# Mutational analysis of a minibinder against RNA polymerase II transcription factor B subunit 5

The target was RNA polymerase II transcription factor B subunit 5.

Target sequence: MSAIKILARVLTSRVGPHIELAVETETGEVLKVLATEDQIDRLVDELEDMLNSPGEPDDGEPPEAA

Starting binder sequence: SEAARNLLLRTRATLYVALFEHAFKSSPDGSRGRRSHEAFVARYERKKPGFSAKARRVYDALHDFQRAALREGPPAFERLKAEFNRRLDRILAQ

Predicted complex (target, then binder):
């Protein structure tokens, strides 16, 4: 079982018909995966939804009701 | 946190550049690059009501980069990418 790691940066490169993602952690570990264009597209969409959410609450305080 | 939000903004920008670069370099007639840009614009239009000011500036920088690359063509790509990354650094430093 792997421990939860904190993301430091993401690097990309082209590998044939795929995009290689190199995910680097704050402790210097690197995981490389190959992704299709469609997989990256979906990942971008997920990140946009996260970034467009209303402000994040502090620990123990729920978000303001909308 | 601001640092976490900036990391997410930079990660998203990296993925957008990767998607566009892949498409731009994959078709000799430029058609895939144009379609990638159109998809980017369509996504922005769907999501923009929720963007912060900083997120909008990042999106504008990506938009300008993609348009410039489509206009100038492959020889300019790496220069334009470097210019985009410098602009991104300025936006995230605010």
């Amino acid at each position: 079982m792997s421990a939860i790691k904190i993301l430091a940066r993401v690097l990309t490169s082209r590998v044939g018909p795929h995009i290689e993602l190199a995910v680097e952690t704050e402790t210097g570990e690197v995981l490389k995966v190959l992704a299709t264009e469609d997989q990256i597209d979906r990942l971008v969409d997920e990140l946009e939804d996260m970034l467009n959410s209303p402000g994040e609450p502090d620990d123990g305080e729920p978000p303001e009701a909308a | 946190s601001e640092a976490a939000r900036n990391l997410l903004l930079r990660t998203r920008a990296t993925l957008y550049v990767a998607l566009f670069e892949h498409a731009f370099k994959s078709s000799p007639d430029g058609s895939r690059g144009r379609r990638s840009h159109e998809a980017f614009v369509a996504r922005y239009e769907r999501k923009k009501p929720g963007f912060s000011a900083k997120a909008r500036r990042v999106y504008d920088a990506l938009h300008d980069f993609q348009r410039a690359a489509l206009r100038e063509g492959p020889p300019a790509f790496e220069r334009l990418k470097a210019e985009f990354n410098r602009r991104l650094d300025r936006i995230l430093a605010q």

Binding was never measured, and all structures and outcomes described here are computational predictions.

## 1. T14Q/K25Q

In the starting binder, Thr14 and Lys25 of helix 1 rested against target Thr12 and Arg14, respectively. The T14Q/K25Q variant was predicted to bind less avidly than the starting design, which remained the current lead. No reliable binding pose emerged, leaving the cause unresolved.

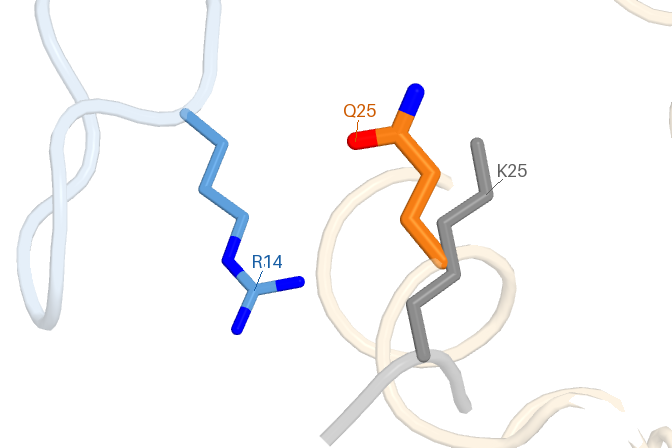
K25Q beside target Arg14, with the old side chain in gray, the new one in orange and the target in blue. In every panel, a dashed line is a polar contact in that particular model; only those that persist from model to model count as bonds in the text.

## 2. L15N/H22W

Binder Leu15 sat on the target helix at Ile40, Leu43 and Val44, while binder His22 met target Pro17, Ile19 and Glu37. L15N/H22W was a predicted setback and was dropped. The complex could not be modelled confidently. A polar asparagine may have suited the hydrophobic patch poorly, although the bulky tryptophan could also have contributed.

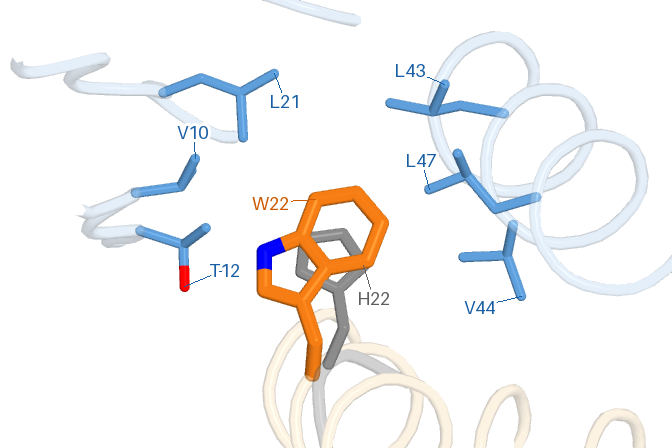
H22W, with the old binder overlaid on the new pose, and target Val10, Thr12, Leu21, Leu43, Val44 and Leu47.

## 3. L7F/F51I

Binder Leu7 touched the target's own Leu7, and binder Phe51, in a loop, lay against target Asn52. The L7F/F51I variant's affinity was estimated to be close to that of the current lead, which was retained. Phe7 kept the leucine contact, whereas Ile51 only grazed Asn52, suggesting that close packing there was dispensable.

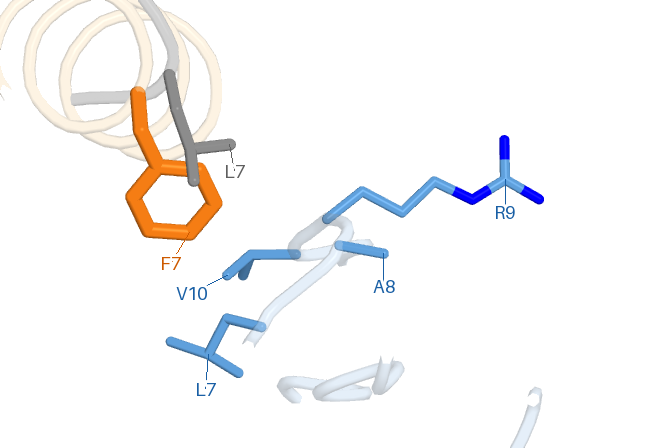
L7F beside target Leu7, Ala8, Arg9 and Val10.

## 4. L8F/R32N

Binder Leu8 contacted target Leu51, and Arg32 in binder helix 2 formed a salt bridge with target Glu37. L8F/R32N was predicted to be neutral for binding and was not adopted. Phe8 still reached Leu51, but Asn32 had no stable partner, and binder Leu9 lost its Leu51 contact. The salt bridge therefore appeared nonessential.

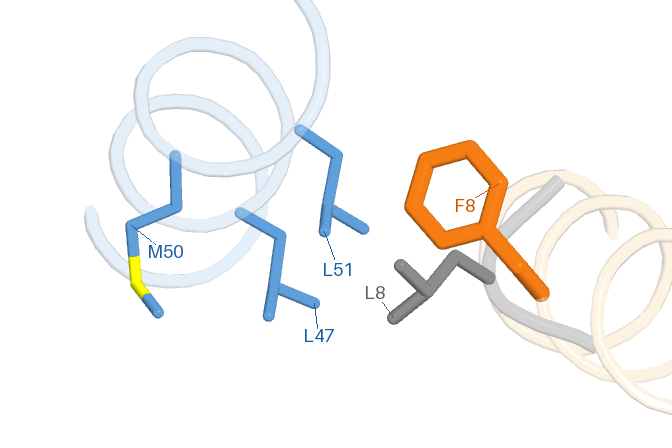
L8F beside target Leu47, Met50 and Leu51.

## 5. L15Y/Y16I

Binder Leu15 occupied the target's Ile40, Leu43 and Val44 patch, while its neighbour Tyr16 lay over target Val44 and hydrogen-bonded to Glu48. As modelled, L15Y/Y16I engaged the target less strongly than the current lead did and was discarded. Its placement was uncertain. Tyrosine may have crowded the patch, and an isoleucine side chain could not supply the hydrogen bond.

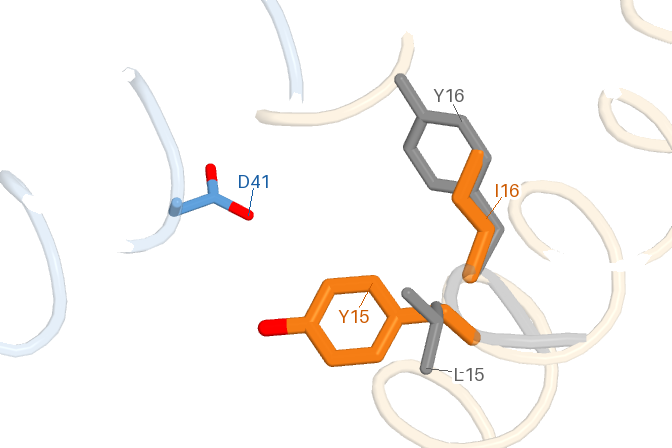
L15Y/Y16I and target Asp41, with the old binder overlaid on the new pose.

## 6. A23L/S26K/K47N

Binder Ala23 grazed target Glu37, Ser26 hydrogen-bonded to target Arg14, and Lys47 paired with target Asp45 and Asp49. The A23L/S26K/K47N variant was expected to bind less avidly than the current lead and was set aside. Without a dependable pose, lost salt bridges and repulsion between Lys26 and Arg14 remained only possible explanations.

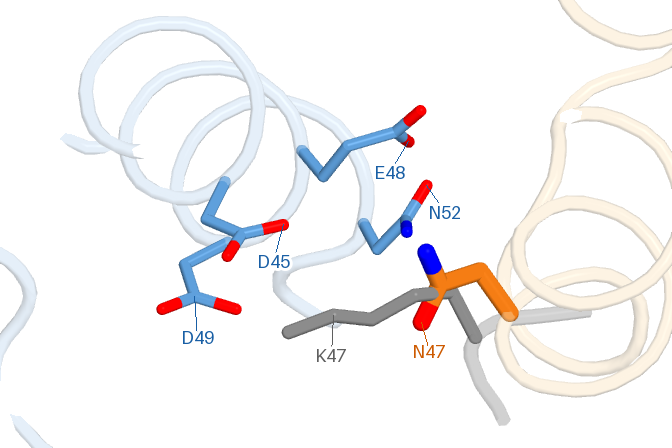
K47N with target Asp45, Glu48, Asp49 and Asn52.

## 7. L9D/L15V/E21Q

In binder helix 1, Leu9 touched target Leu51, Leu15 covered the patch around target Leu43, and Glu21 brushed target Arg14. L9D/L15V/E21Q was computed to be a setback, and the lead stood. No convincing complex was obtained. Placing a charge beside Leu51 and shortening residue 15 could both have weakened hydrophobic packing.

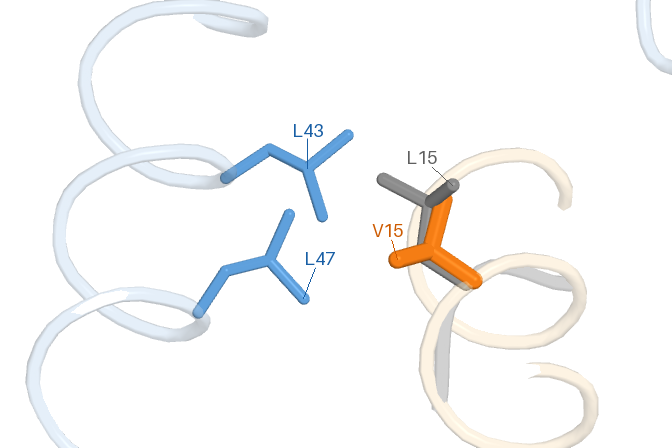
L15V and target Leu43 and Leu47, with the old binder overlaid on the new pose.

## 8. L15M/A18Y/G50N

Binder Leu15 faced target Ile40, Leu43 and Val44, Ala18 fitted against target Thr12 and Ile19, and Gly50 skimmed target Asn52. The L15M/A18Y/G50N variant's estimated affinity was lower than that of the current lead, so it was dropped. The pose was unresolved, but tyrosine may have been too large for the space alanine had occupied.

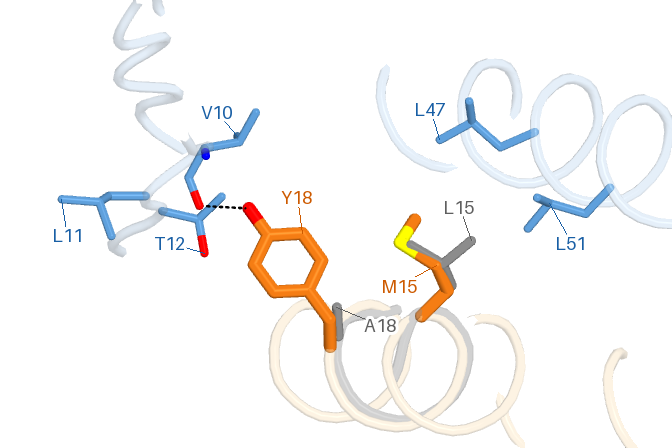
L15M/A18Y and target Val10, Leu11, Thr12, Leu47 and Leu51, with the old binder overlaid on the new pose.

## 9. L7V/H22K

Binder Leu7 met target Leu7, and binder His22 lay against target Pro17, Ile19 and Glu37. L7V/H22K was predicted to be neutral for binding and was not carried forward. Both replacements preserved these contacts, and Lys22 added a salt bridge to Glu37. The cost of shedding water from the charges may have offset their attraction.

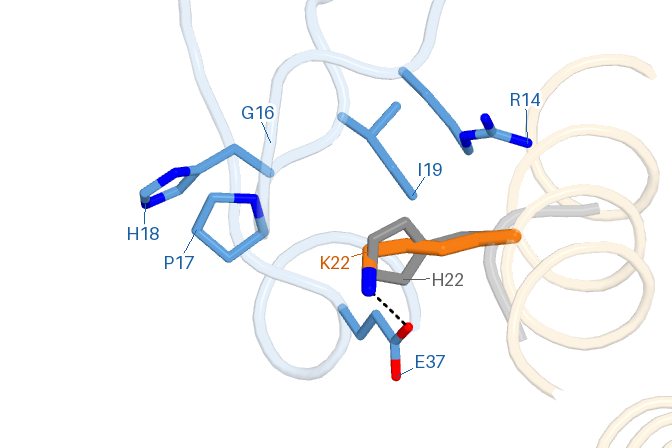
H22K among target Arg14, Pro17, Ile19 and Glu37.

## 10. L7R/R12D/L15I

Binder Leu7 contacted target Leu7, Arg12 lay along target Glu48 and Leu51, and Leu15 covered the patch around target Leu43. In the prediction, L7R/R12D/L15I engaged the target less strongly than the current lead did and was rejected. No trustworthy pose was found. Asp12 may have repelled Glu48, although either leucine substitution could also have been responsible.

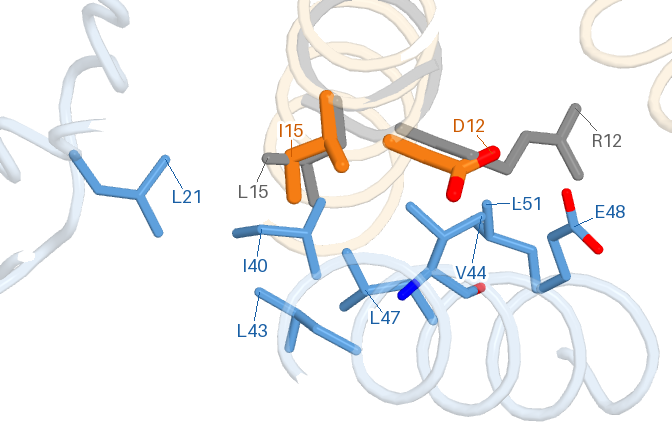
R12D/L15I with target Ile40, Leu43, Val44, Leu47, Glu48 and Leu51.

## 11. H22L/L70I

Binder His22 touched target Pro17, Ile19 and Glu37, whereas Leu70 in binder helix 3 made no persistent target contact. The H22L/L70I variant was expected to bind about as well as the current lead, which stayed in place. Leu22 kept the histidine's partners and added target Arg14, while Ile70 remained uninvolved. The histidine ring thus seemed unnecessary.

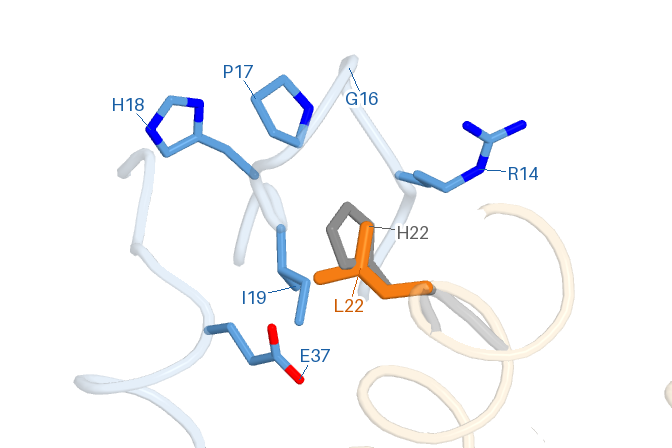
H22L among target Arg14, Pro17, Ile19 and Glu37.

## 12. R12I/S36A/A39R

Binder Arg12 rested on target Glu48 and Leu51, while Ser36 and Ala39 in binder helix 2 lacked stable target contacts. R12I/S36A/A39R was predicted to be a large improvement and became the current lead.

Ile12 retained both partners and reached target Leu47, Arg39 lightly touched target Asp41, and Ala36 remained uninvolved. Elsewhere, binder Leu8 gained target Leu47, Phe51 gained target Leu51, and Lys47 paired with target Glu48, although binder Arg43 lost its bridge to target Asp45. A compact hydrophobic residue at position 12 plausibly seated helix 1 better on the target's leucines, but no mutation was tested alone.

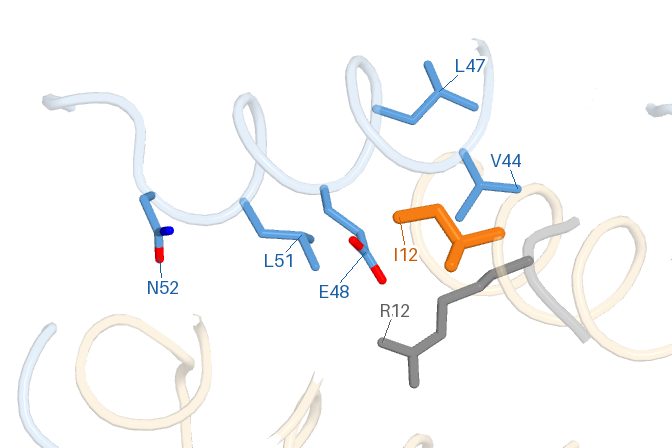
R12I beside target Val44, Leu47, Glu48, Leu51 and Asn52.

## 13. L7F/L8V/A18E

In the new lead, binder Leu7 touched target Leu7, Leu8 met target Leu47, Met50 and Leu51, and Ala18 abutted target Thr12 and Ile19. The L7F/L8V/A18E variant's affinity was estimated to be far lower than that of the current lead, and it was discarded.

Phe7 extended to target Ala8 and Arg9, Val8 lost Met50, and Glu18 hydrogen-bonded to Thr12 while still touching Ile19. Because L7F had been tolerated in variant 3, reduced packing at position 8 or a charge beside hydrophobic Ile19 seemed likelier causes.

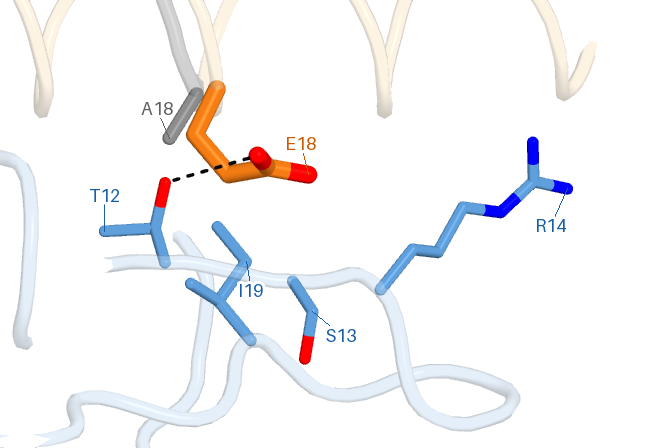
A18E beside target Thr12, Ser13, Arg14 and Ile19.

## 14. Y16W/R43N

Binder Tyr16 contacted target Val44 and hydrogen-bonded to Glu48, while binder Arg43 bridged to target Asp41 and leaned on Glu48. Y16W/R43N was predicted to be neutral for binding, leaving the lead unchanged. Trp16 kept the Val44 contact, and both new residues hydrogen-bonded to Glu48, possibly compensating for the lost salt bridge.

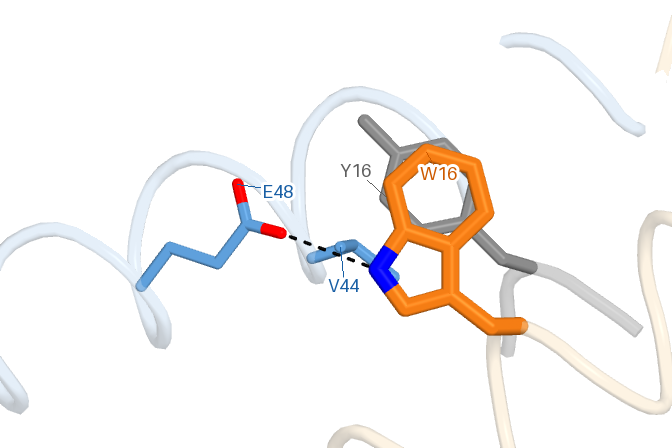
Y16W beside target Val44 and Glu48.

## 15. R43Y/S52V

Binder Arg43 held target Asp41 through a salt bridge and a backbone hydrogen bond, whereas the binder's loop residue Ser52 had no lasting target contact. As modelled, R43Y/S52V engaged the target far less strongly than the current lead did and was dropped. The binder could not be placed reliably. A rigid ring may have fitted position 43 less well than arginine or asparagine, or valine may have strained the loop.

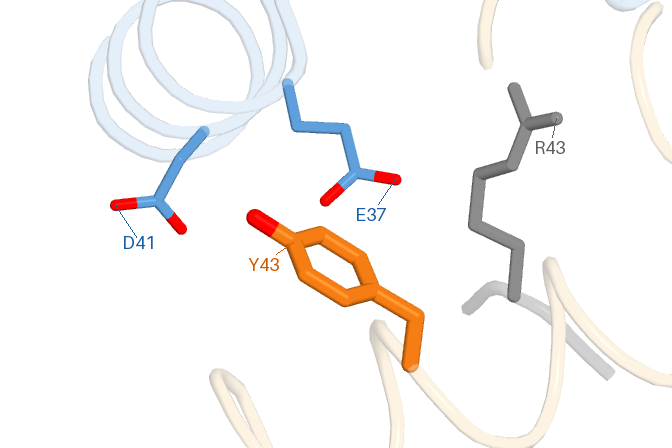
R43Y and target Glu37 and Asp41, with the old binder overlaid on the new pose.

## 16. H22T/Y59H

Binder His22 hydrogen-bonded to the backbone of target Pro17 and touched Ile19 and Glu37. Tyr59, in binder helix 3, hydrogen-bonded to target Glu48 and contacted Leu51. The H22T/Y59H variant was predicted to bind more avidly than the current lead and replaced it.

Thr22 lay against target Arg14 and Glu37, and His59 preserved the Glu48 bond. Binder Ile12 gained target Val44, and Arg43 recovered its bridge to target Asp45. The smaller side chains may have let the helices settle more favorably, though their separate contributions were unknown.

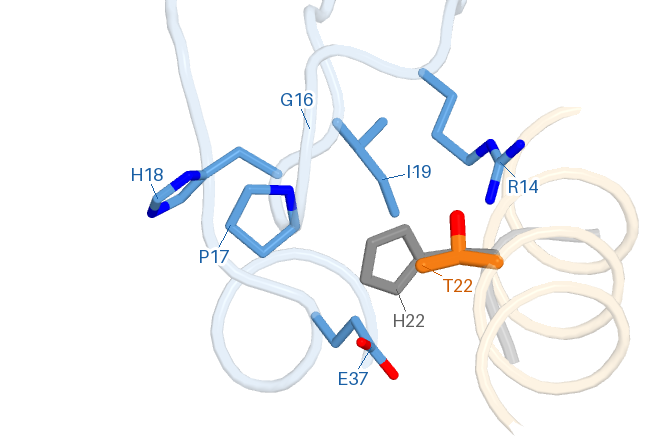
H22T among target Arg14, Pro17, Ile19 and Glu37.

## 17. L7D/R43K/K47H

Binder Leu7 touched target Leu7, Arg43 paired with target Asp41 and Asp45, and Lys47 paired with target Asp45, Glu48 and Asp49. L7D/R43K/K47H was computed to be a large setback and was not kept. Lys43 maintained both salt bridges, but Asp7 disengaged, and His47 had hydrogen bonds to target Asp45 and Asn52 instead of salt bridges. Losing the hydrophobic contact, the positive charge at position 47, or both probably explained the decline.

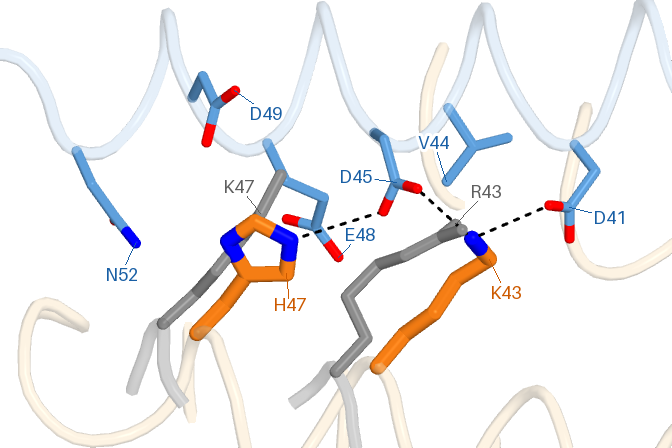
R43K/K47H facing target Asp41, Asp45, Glu48, Asp49 and Asn52.

## 18. I12N/R39Y/R43E

Binder Ile12 nestled among target Val44, Leu47, Glu48 and Leu51. Binder Arg39 and Arg43 both paired with target Asp41, and Arg43 also with Asp45. The I12N/R39Y/R43E variant's estimated affinity was far below that of the current lead, which was retained.

Asn12 hydrogen-bonded to Glu48 but lost Val44 and Leu51, Tyr39 scarcely reached Asp41, and Glu43 sat near the like-charged Asp45. Poorer hydrophobic packing and unfavorable electrostatics probably acted together.

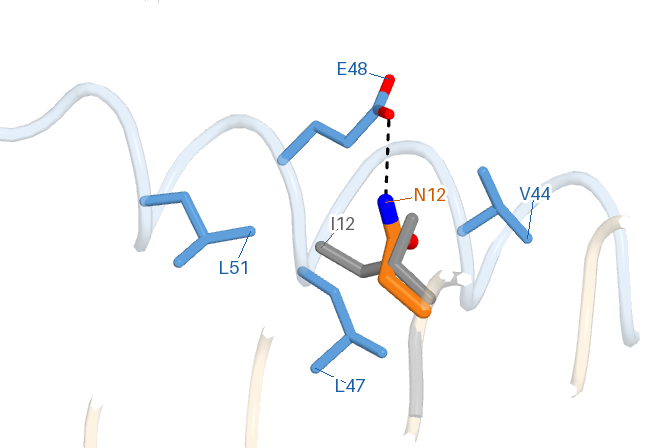
I12N beside target Val44, Leu47, Glu48 and Leu51.

## 19. L9Y/L15I

Binder Leu9 touched target Leu51, and binder Leu15 sat on target Ile40, Leu43 and Val44. L9Y/L15I was predicted to be strongly detrimental to binding and was rejected. Both replacements kept the same partners, so the contacts did not explain the loss. Side-chain shape at position 15 may have mattered, but an effect of Tyr9 could not be excluded.

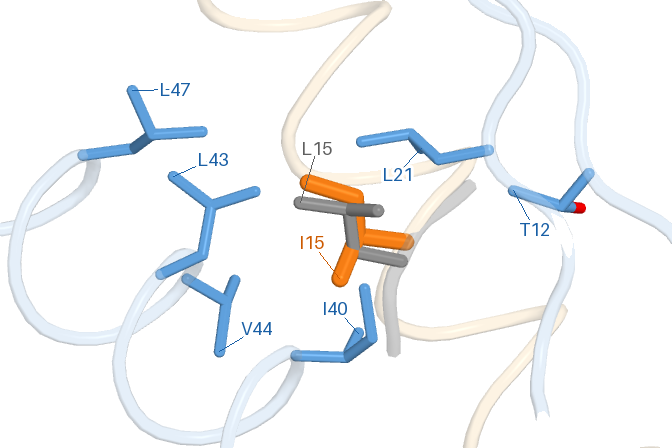
L15I among target Thr12, Leu21, Ile40, Leu43, Val44 and Leu47.

## Final design and target preferences

Variant 16 was the best design. It carried R12I/H22T/S36A/A39R/Y59H, gave a confidently modelled interface and was predicted to bind far better than the starting binder.

Final binder sequence: SEAARNLLLRTIATLYVALFETAFKSSPDGSRGRRAHERFVARYERKKPGFSAKARRVHDALHDFQRAALREGPPAFERLKAEFNRRLDRILAQ

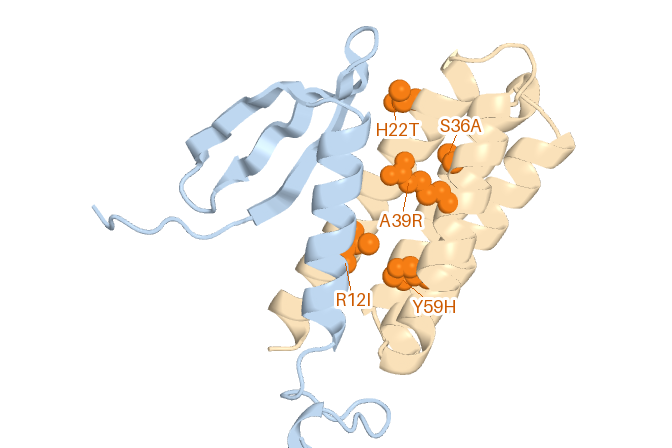
The final complex, with the target in pale blue, the binder in pale orange and side chains differing from the start as orange spheres.

The predictions favored a hydrophobic face on binder helix 1, with Leu8, Leu9, Ile12, Leu15 and Leu19 covering the target helix from Ile40 to Leu51, and a small Ala18 against the target's strands. Every variant that replaced Leu15 or enlarged Ala18 fared worse, although each carried other mutations. Binder position 7 accepted several hydrophobic residues, and position 22 tolerated varied chemistry, with threonine in the best design.

Beside this face, the predictions favored positive charges on binder helix 2, where Arg39, Arg43 and Lys47 complemented target Asp41, Asp45, Glu48 and Asp49, though Asn43 was tolerated alongside Trp16. Binder positions 16 and 59 suited aromatic side chains able to hydrogen-bond to target Glu48.

As inferred from combined mutations, the binder changes to avoid were charges at positions 7, 9 or 18, aspartate or asparagine at 12, any departure from leucine at 15, glutamate or tyrosine at 43, and loss of the positive charge at 47.